# Fitting a nanobody to a STAS/SEC14 domain

An isoleucine sat on a strand near the very start of the target chain, and two of the starting nanobody's three binding loops converged on it. That residue is our landmark on the target, a STAS/SEC14 domain-containing protein from Marinilabiliaceae.

Here is the target: MDITVREDMMEIEIDRFVTIEDIVEAVNRYADGFDRLPSNHKLVINATKCRSNIRLRDLSKLDEVNRLLSERFDLLKVAILLSDPMYTAICMVYQQLIKSDRYFVQVFSTRSAAYSWLGKDVYSAKEC

And here is the starting nanobody: EVQLVESGGGLVQPGGSLRLSCAASGFTFRLYPLAWFRQAPGKEREGVSGILAALDFTYYADSVKGRFTISSDNAKNTVYLQMNSLRPEDTAVYYCARTLKISSRGISVSNVEYWGKGTLVTVSS

Predicted structure:
């Protein structure tokens, strides 16, 4: 796992098997321990090399996570990089389930599209 | 302004222990990767261990695995390196650093944004 932090953006590259429970635990740890609600947080989750057992039925396990992220941050944008069509379809369903003016998720197939959506300099990204 | 202040270095016998501390200020401590590097006389500075508290993520170089433990106290904005079973080859100046990148495969001096001034650890009989 590789983690890069620049300014207001954290990029996490995942190259391992990941469960829905791993995601819930990681989000809870990330959101926990802030004294104040952080502002202008951007996440890039590069899951293009990631494998998972996640299915559509598992998305309901994210209900508390969605509430936490919608309430805890002033603004959180999460760009998810995927190449597998099944994981992409699951992520697109997840996008539609989020009803918030403070927490946004979008799936992309390229890093440059994700960075553009986040308003970051495309040329500062390193080719994978 | 970002500040990193190391302490806890000293002289210790082989097989002994030391705990290094790095007091951090001027940034949101848990959101940035922090690391220990070391530089032995005549050698290049190398990564020892790293931590990203927000993700409970840690890294150890193979040469220190099982002997060194990195930890943090978020209330004190402090990173610790507990060094056990010390060997003469662990003799070096140890630097705390804030880095742009941390990986399960390693940490690199080329990614360091801010260095501490270092603390000397001498392992000798």
């Amino acid at each position: 796992m590789d983690i890069t932090v620049r300014e207001d953006m954290m990029e996490i590259e995942i190259d391992r098997f990941v469960t829905i429970e791993d995601i819930v635990e990681a989000v809870n740890r990330y959101a926990d321990g802030f004294d104040r609600l952080p502002s202008n947080h951007k996440l890039v989750i590069n899951a293009t090399k990631c494998r998972s057992n996640i299915r559509l039925r598992d998305l309901s396990k994210l209900d508390e996570v969605n509430r936490l992220l919608s309430e805890r941050f002033d603004l959180l944008k999460v760009a998810i990089l995927l190449s597998d069509p099944m994981y992409t379809a699951i992520c697109m369903v997840y996008q539609q389930l989020i009803k918030s003016d403070r927490y946004f998720v979008q799936v992309f197939s390229t890093r440059s599209a994700a960075y553009s959506w986040l308003g970051k300099d495309v040329y500062s990204a390193k080719e994978c | 302004e970002v500040q990193l202040v190391e302490s806890g270095g000293g002289l210790v016998q082989p097989g002994g222990s030391l705990r290094l501390s790095c007091a951090a200020s001027g940034f949101t401590f848990r959101l940035y990767p922090l690391a220990w590097f070391r530089q032995a006389p005549g050698k290049e500075r190398e990564g020892v261990s790293g931590i990203l508290a927000a993700l409970d993520f840690t890294y150890y170089a193979d040469s220190v695995k099982g002997r060194f433990t990195i930890s943090s106290d978020n209330a004190k904005n402090t990173v610790y390196l507990q060094m056990n079973s010390l060997r003469p080859e662990d003799t070096a100046v140890y630097y705390c650093a804030r880095t742009l990148k941390i990986s399960s495969r390693g940490i690199s001096v080329s990614n360091v944004e801010y260095w501490g001034k270092g603390t000397l650890v001498t392992v000798s009989s």

Every structure and outcome you will hear about was computed, and none was tested experimentally. Residues are numbered sequentially along each chain, without an antibody numbering scheme.

The landmark was target Ile3. The binder's CDR3 loop paired with that strand through backbone hydrogen bonds, CDR2 covered target Ile3, Met10, Ile12 and Tyr30, and CDR1 lay by target Val5 and His41. All swaps were in the binder. Each mutant was built on the best design so far and compared with it, and its swaps were carried forward only if it took over that place.

## 1. R30S, P33V, S103K and S104I

Binder Arg30 hydrogen-bonded to the backbone of target Asp32, and Pro33 rested on target Val5. Binder Ser103 and Ser104 hydrogen-bonded to target Asp2 and Met1, respectively.

This mutant was predicted to bind more weakly. The binder shifted, its Val33 only grazed target Val5, and Lys103 lost the hydrogen bond to Asp2. Binder Leu55 also left target Ile3 and Ile12, so looser hydrophobic packing may have been the cost.

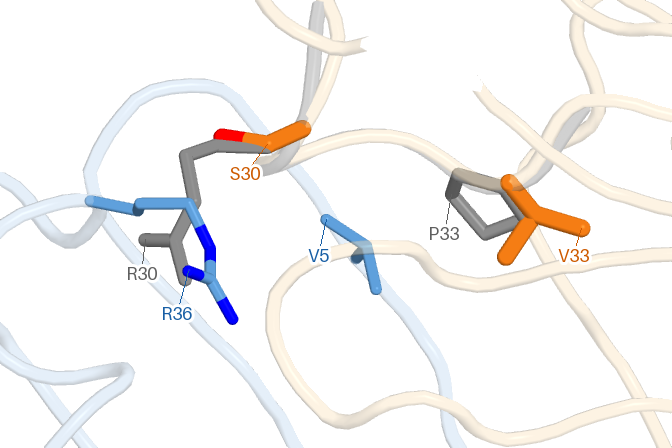
R30S and P33V near target Val5 and Arg36, with the old binder laid onto the new pose, old side chains gray, new ones orange and target residues blue. The close-ups each come from a single predicted structure, whose polar contacts are dashed; only those that persist from model to model count as bonds in the text.

## 2. R30N and L52V

Binder Arg30 again began at the backbone of target Asp32, while Leu52 covered target Ile3 and Met10.

The pair was predicted to strengthen binding and was carried forward. Asn30 lay against target Arg36 and hydrogen-bonded to its backbone, while the smaller Val52 kept only Ile3. Binder Leu31 gained target Val5 and Asp8, suggesting that a better-seated CDR1 outweighed the lost Met10 contact.

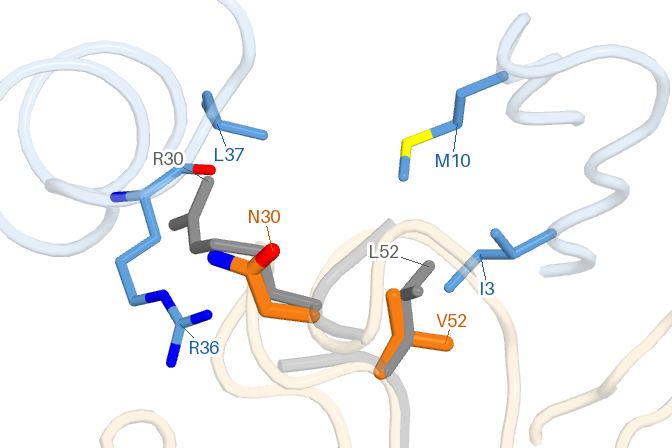
R30N and L52V with target Ile3, Met10, Arg36 and Leu37, the old binder laid onto the new pose.

## 3. L31N, S103N and N111K

Binder Leu31 now touched target Val5, Asp8 and Met10. Ser103 hydrogen-bonded to target Asp2, and Asn111 brushed target Cys128.

These swaps were expected to reduce affinity sharply. No reliable pose emerged, leaving no new contacts to read. A polar amide may have suited the greasy surface around Val5 and Met10 poorly.

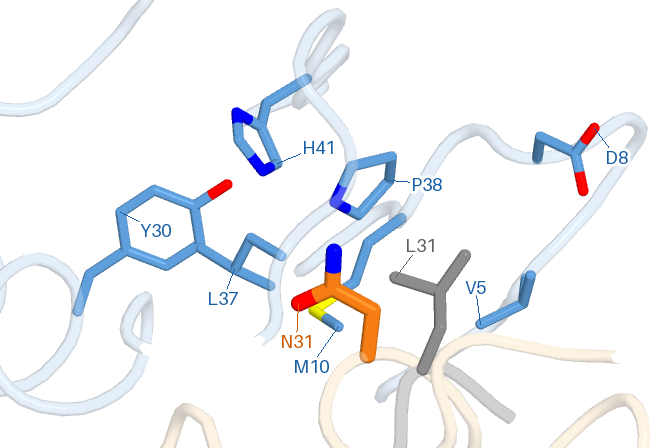
L31N with target residues including Val5, Asp8 and Met10.

## 4. L31F, P33I, V52L and F57Y

Binder Leu31 held the same site, with Pro33 on target Val5, Val52 on target Ile3, and Phe57 across target Met1 and Ile3.

The mutant was predicted to bind more tightly and became the best design so far. Phe31 kept leucine's partners and added target Met9, Leu37, Pro38 and His41. Ile33 stayed on Val5, Leu52 recovered Met10, and Tyr57 added a hydrogen bond to the Met1 backbone. The broad ring plausibly filled a pocket between the target's strands and loop, though no swap could take sole credit.

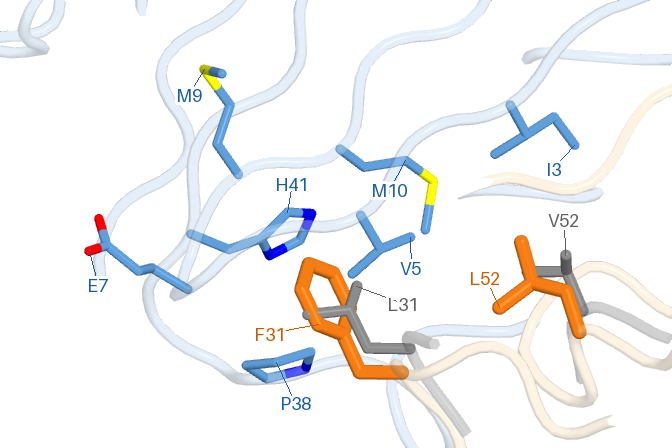
L31F and V52L with target residues including Ile3, Val5, Met10, Pro38 and His41.

## 5. L55I, I102L and V112A

Binder Leu55 leaned on target Met10 and Tyr30. Ile102 made a backbone hydrogen bond with target Ile3, and Val112 had no lasting contact.

Together these were predicted to boost binding, and all were kept. Ile55 traded Met10 for target Ile3 and Ile12 while holding Tyr30. Leu102 preserved the backbone bond, and Ala112 stayed clear. Binder Thr28 settled onto target Leu37 and Pro38, while Lys101 lost its salt bridge to target Asp2. Better packing may have more than paid for that charge pair.

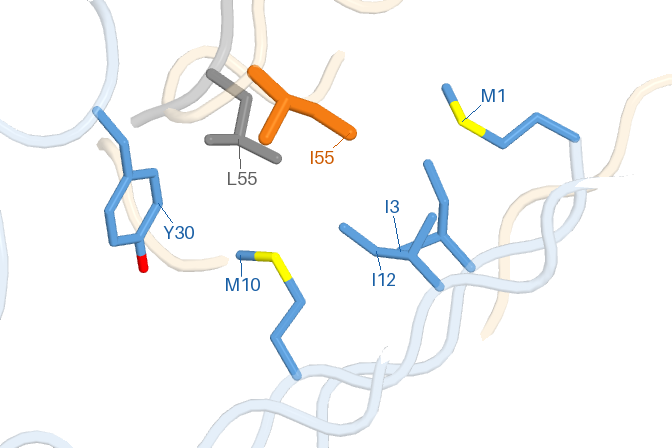
L55I with target Met1, Ile3, Met10, Ile12 and Tyr30.

## 6. L102Y and S103F

Binder Leu102 was paired with the backbone of target Ile3, and Ser103 by now only skimmed target Met1 and Asp2.

The mutant was predicted to bind far more weakly. Tyr102 kept the backbone bond, but Phe103 found little to touch. Binder Thr28 lost target Leu37 and Pro38, and Ile55 lost Ile3. Perhaps the added bulk disturbed the fit, although the local contacts did not explain so large a drop.

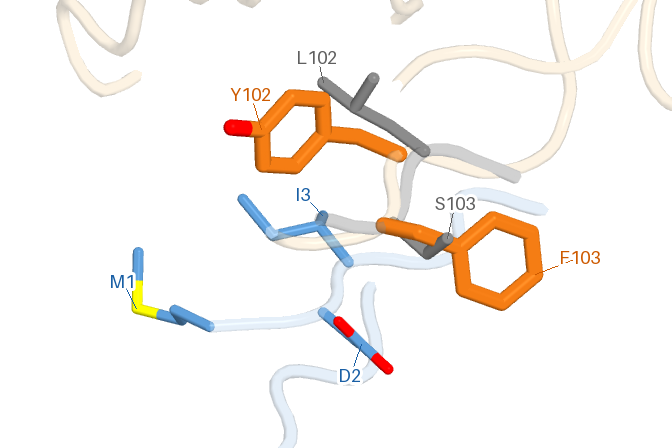
L102Y and S103F with target Met1, Asp2 and Ile3.

## 7. N30R, F31L and Y57F

Binder Asn30 lay on target Arg36, and Tyr57 on target Met1 and Ile3. Phe31 filled the pocket lined by target Val5, Asp8, Met9, Met10, Pro38 and His41.

Restoring these starting residues was predicted to weaken binding greatly. Arg30 bonded to the backbone of target Arg29 and Tyr30, and Phe57 kept its packing. Leu31 retained only Pro38, making the underfilled pocket a likely contributor.

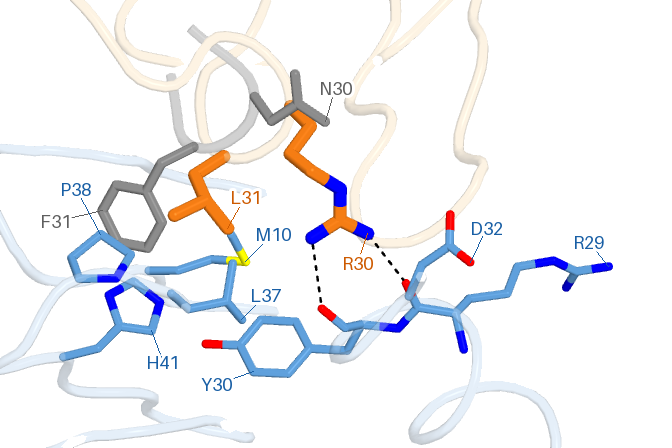
F31L and N30R with target residues including Met10, Arg29, Tyr30 and Pro38.

## 8. F31L, L100R and K101R

Besides Phe31 in its pocket, this mutant changed binder Leu100, which paired with the backbone of target Val5 and touched Arg6, and Lys101, which rested on target Thr4.

Affinity was expected to fall steeply. Arg101 made a salt bridge to target Asp2 and a hydrogen bond to Thr4, but Leu31 reached only target Leu37 and Pro38. Arg100 kept the backbone bond and left Arg6, possibly through charge repulsion. The new polar contacts apparently could not offset the lost packing.

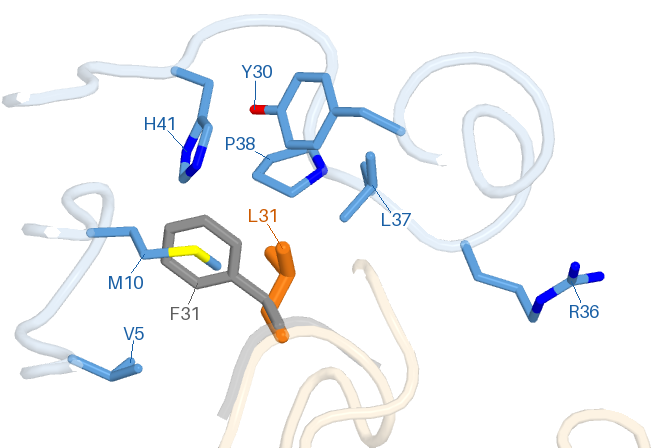
F31L with target residues including Val5, Met10, Leu37 and Pro38.

## 9. F31R, L34I, D56G and L102I

Binder Phe31 occupied the pocket, Leu34 had no regular partner, and Asp56 grazed target Arg29. Leu102 bonded to the backbone of target Ile3.

The combination was predicted to diminish binding severely. Ile34 and Gly56 made no lasting contact, and Ile102 kept its bond and added packing on Ile3. Arg31 touched only target Pro38, probably because a charged side chain was costly to bury in this largely nonpolar pocket.

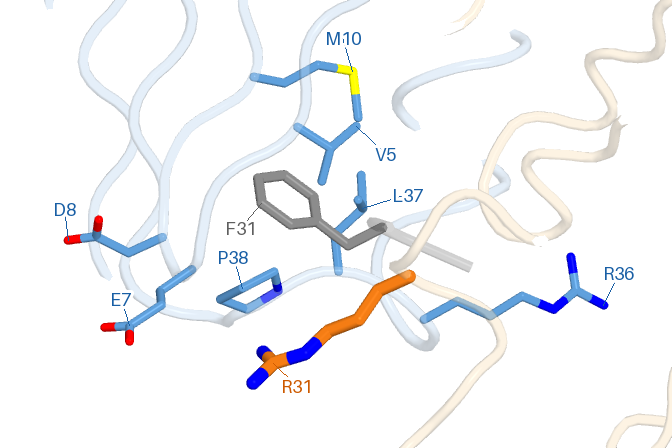
F31R with target residues including Val5, Asp8, Met10 and Pro38.

## 10. F31Y, D56N and L100Y

Again we began with binder Phe31 in the pocket, Asp56 near target Arg29, and Leu100 along target Val5 and Arg6.

Much weaker binding was predicted. Tyr31 touched much of the pocket and hydrogen-bonded to the backbone of target Met9, but lost Met10. Asn56 had no stable partner, and Tyr100 kept its backbone bond while exchanging Arg6 for target Lys126. The hydroxyl may have displaced the ring at binder position 31, though the other swaps could equally have been responsible.

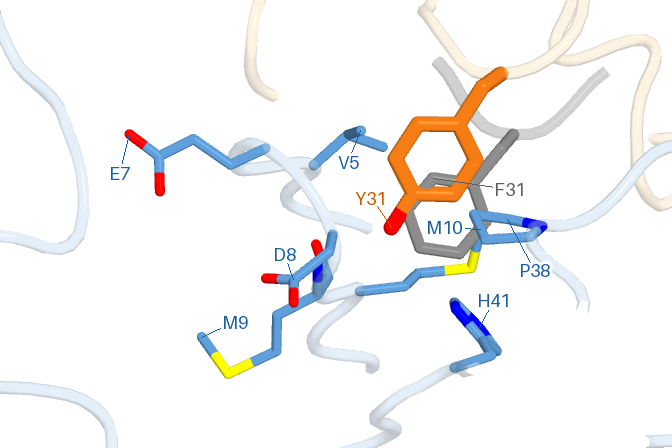
F31Y with target residues including Val5, Met9, Met10 and His41.

## 11. N30S and F31R

Binder Asn30 rested on target Arg36, next to Phe31 in the pocket.

This pair was expected to reduce affinity substantially. Ser30 stayed on Arg36 and added a hydrogen bond to its backbone, while Arg31 again held only target Pro38. With the serine apparently accommodated, losing the ring was the likelier cause.

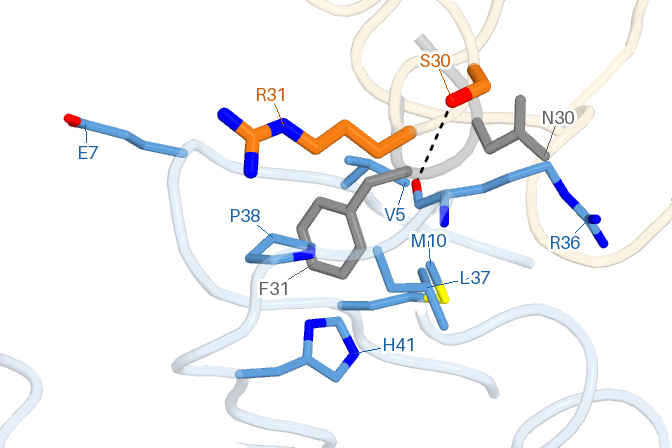
F31R and N30S with target residues including Met10, Arg36 and Pro38.

## 12. I33F, Y57H, S104P and R105Q

Binder Ile33 now covered target Ile3 and Val5, and Tyr57 covered Met1 and Ile3. Ser104 brushed target Met1 and Asp2, and Arg105 formed a salt bridge with Asp2.

These swaps were predicted to weaken binding drastically, and the pose became too uncertain to interpret. Crowding by Phe33, a proline beside the paired strand, or removal of the positive charge could each have contributed.

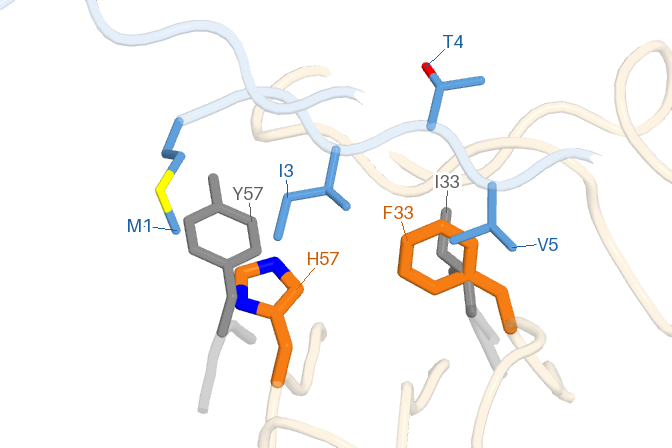
I33F and Y57H with target Met1, Ile3, Thr4 and Val5.

## 13. I33P and L100E

Binder Ile33 spanned target Ile3 and Val5, while Leu100 bonded to the Val5 backbone and lay against Arg6.

The mutant was predicted to bind much more weakly. Glu100 kept both contacts and even added a salt bridge to Arg6. But binder Pro33 reached only Val5, and Ile55 also lost Ile3. Uncovering our landmark may have cost more than the salt bridge returned.

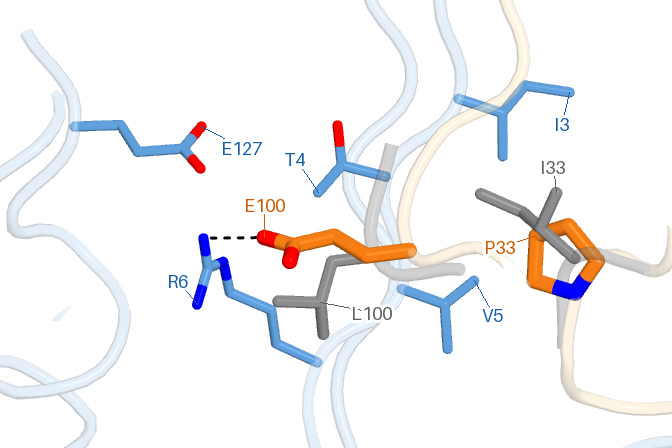
L100E and I33P with target residues including Ile3, Val5 and Arg6.

## 14. F31L, D56G, K101T and I107L

Binder Phe31 sat in the pocket, Asp56 skimmed target Arg29, Lys101 touched target Thr4, and Ile107 had no consistent contact.

The set was predicted to diminish binding heavily. The binder moved, and its Leu31 scarcely met target Val5. Gly56 and Thr101 made only glancing contacts, and Leu107 remained free. Once more, leucine seemed a poorer anchor than phenylalanine.

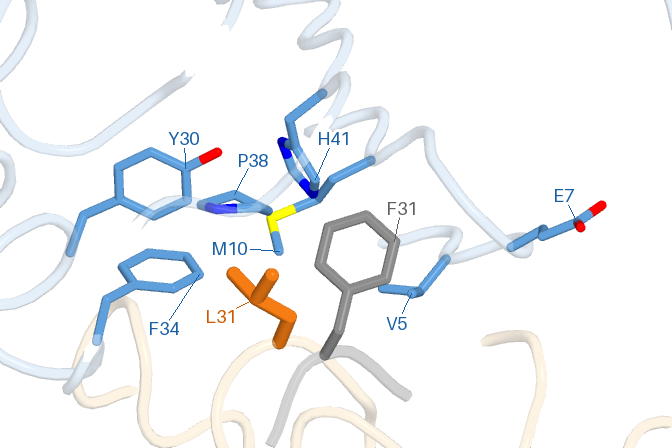
F31L with target residues including Val5, Met10, Pro38 and His41.

## 15. Y32V, I55N, S103K and S104N

Binder Tyr32 lay on target Val5 and hydrogen-bonded to the Glu7 backbone. Ile55 covered target Ile3, Ile12 and Tyr30, while Ser103 and Ser104 brushed target Met1 and Asp2.

A large loss of affinity was expected. Lys103 and Asn104 both engaged target Asp2, but Val32 and Asn55 lost all steady contact. They were probably too short and too polar, respectively, to replace the original packing.

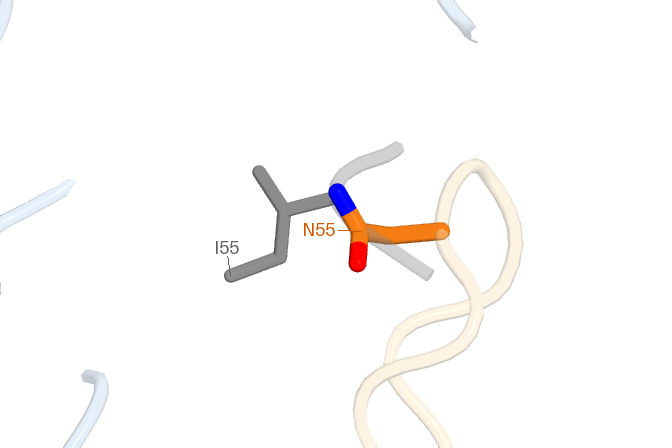
I55N with the old binder laid onto the new pose and no target residue close enough to be drawn.

## 16. T28M, F31H, I33Y and K101N

Binder Thr28 touched target Leu37 and Pro38, Phe31 filled the pocket, Ile33 covered target Ile3 and Val5, and Lys101 met target Thr4.

This mutant was predicted to bind far more weakly, with no trustworthy pose. Histidine may have been too polar for the pocket, or tyrosine too large against the strand, but the swaps could not be judged separately.

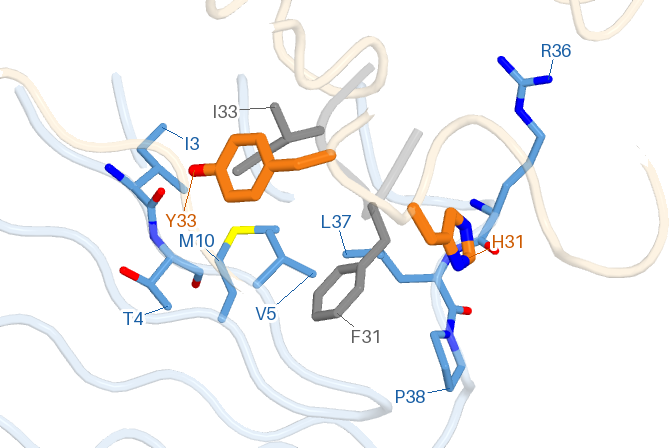
F31H and I33Y with target residues including Ile3, Val5, Met10 and Pro38.

## What the target asked for

The best design overall was mutant 5, predicted to bind far more tightly than the start. It carried R30N, L31F, P33I, L55I, F57Y, I102L and V112A.

Here is its sequence: EVQLVESGGGLVQPGGSLRLSCAASGFTFNFYILAWFRQAPGKEREGVSGILAAIDYTYYADSVKGRFTISSDNAKNTVYLQMNSLRPEDTAVYYCARTLKLSSRGISVSNAEYWGKGTLVTVSS

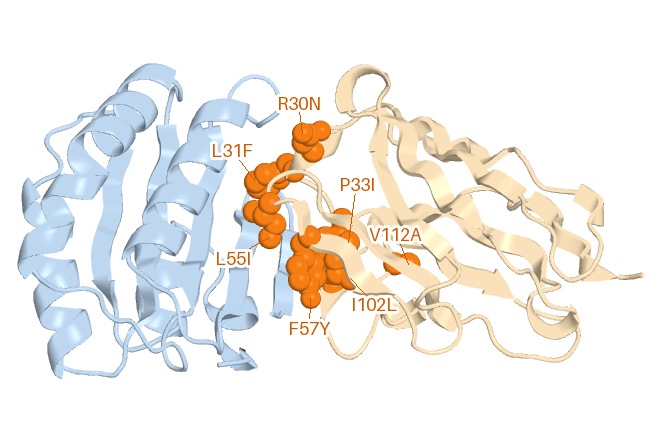
The whole final complex, with the target pale blue, the binder pale orange and side chains that differ from the start as orange spheres.

Every swap came in company, so take these lessons as inferences. The predictions favored phenylalanine at binder position 31, in the pocket around target Val5, Met10, Pro38 and His41. Beside it, binder Thr28 and Asn30 lay on the target's Arg36 to Pro38 loop, and binder Tyr32 held target Val5 and Glu7.

They also favored a hydrophobic cover over target Ile3, made from binder Ile33, Leu52, Ile55 and Tyr57. In CDR3, leucines at 100 and 102 paired with the backbone of target Val5 and Ile3, and binder Arg105 answered the charge of target Asp2.

What should you avoid? The predictions disfavored mutants that made binder position 31 smaller, polar or charged, put an aromatic ring at 33, 100 or 102, shortened 32, or made 55 polar. Above all, they favored keeping the hydrophobic packing, because new salt bridges did not rescue mutants that gave it up.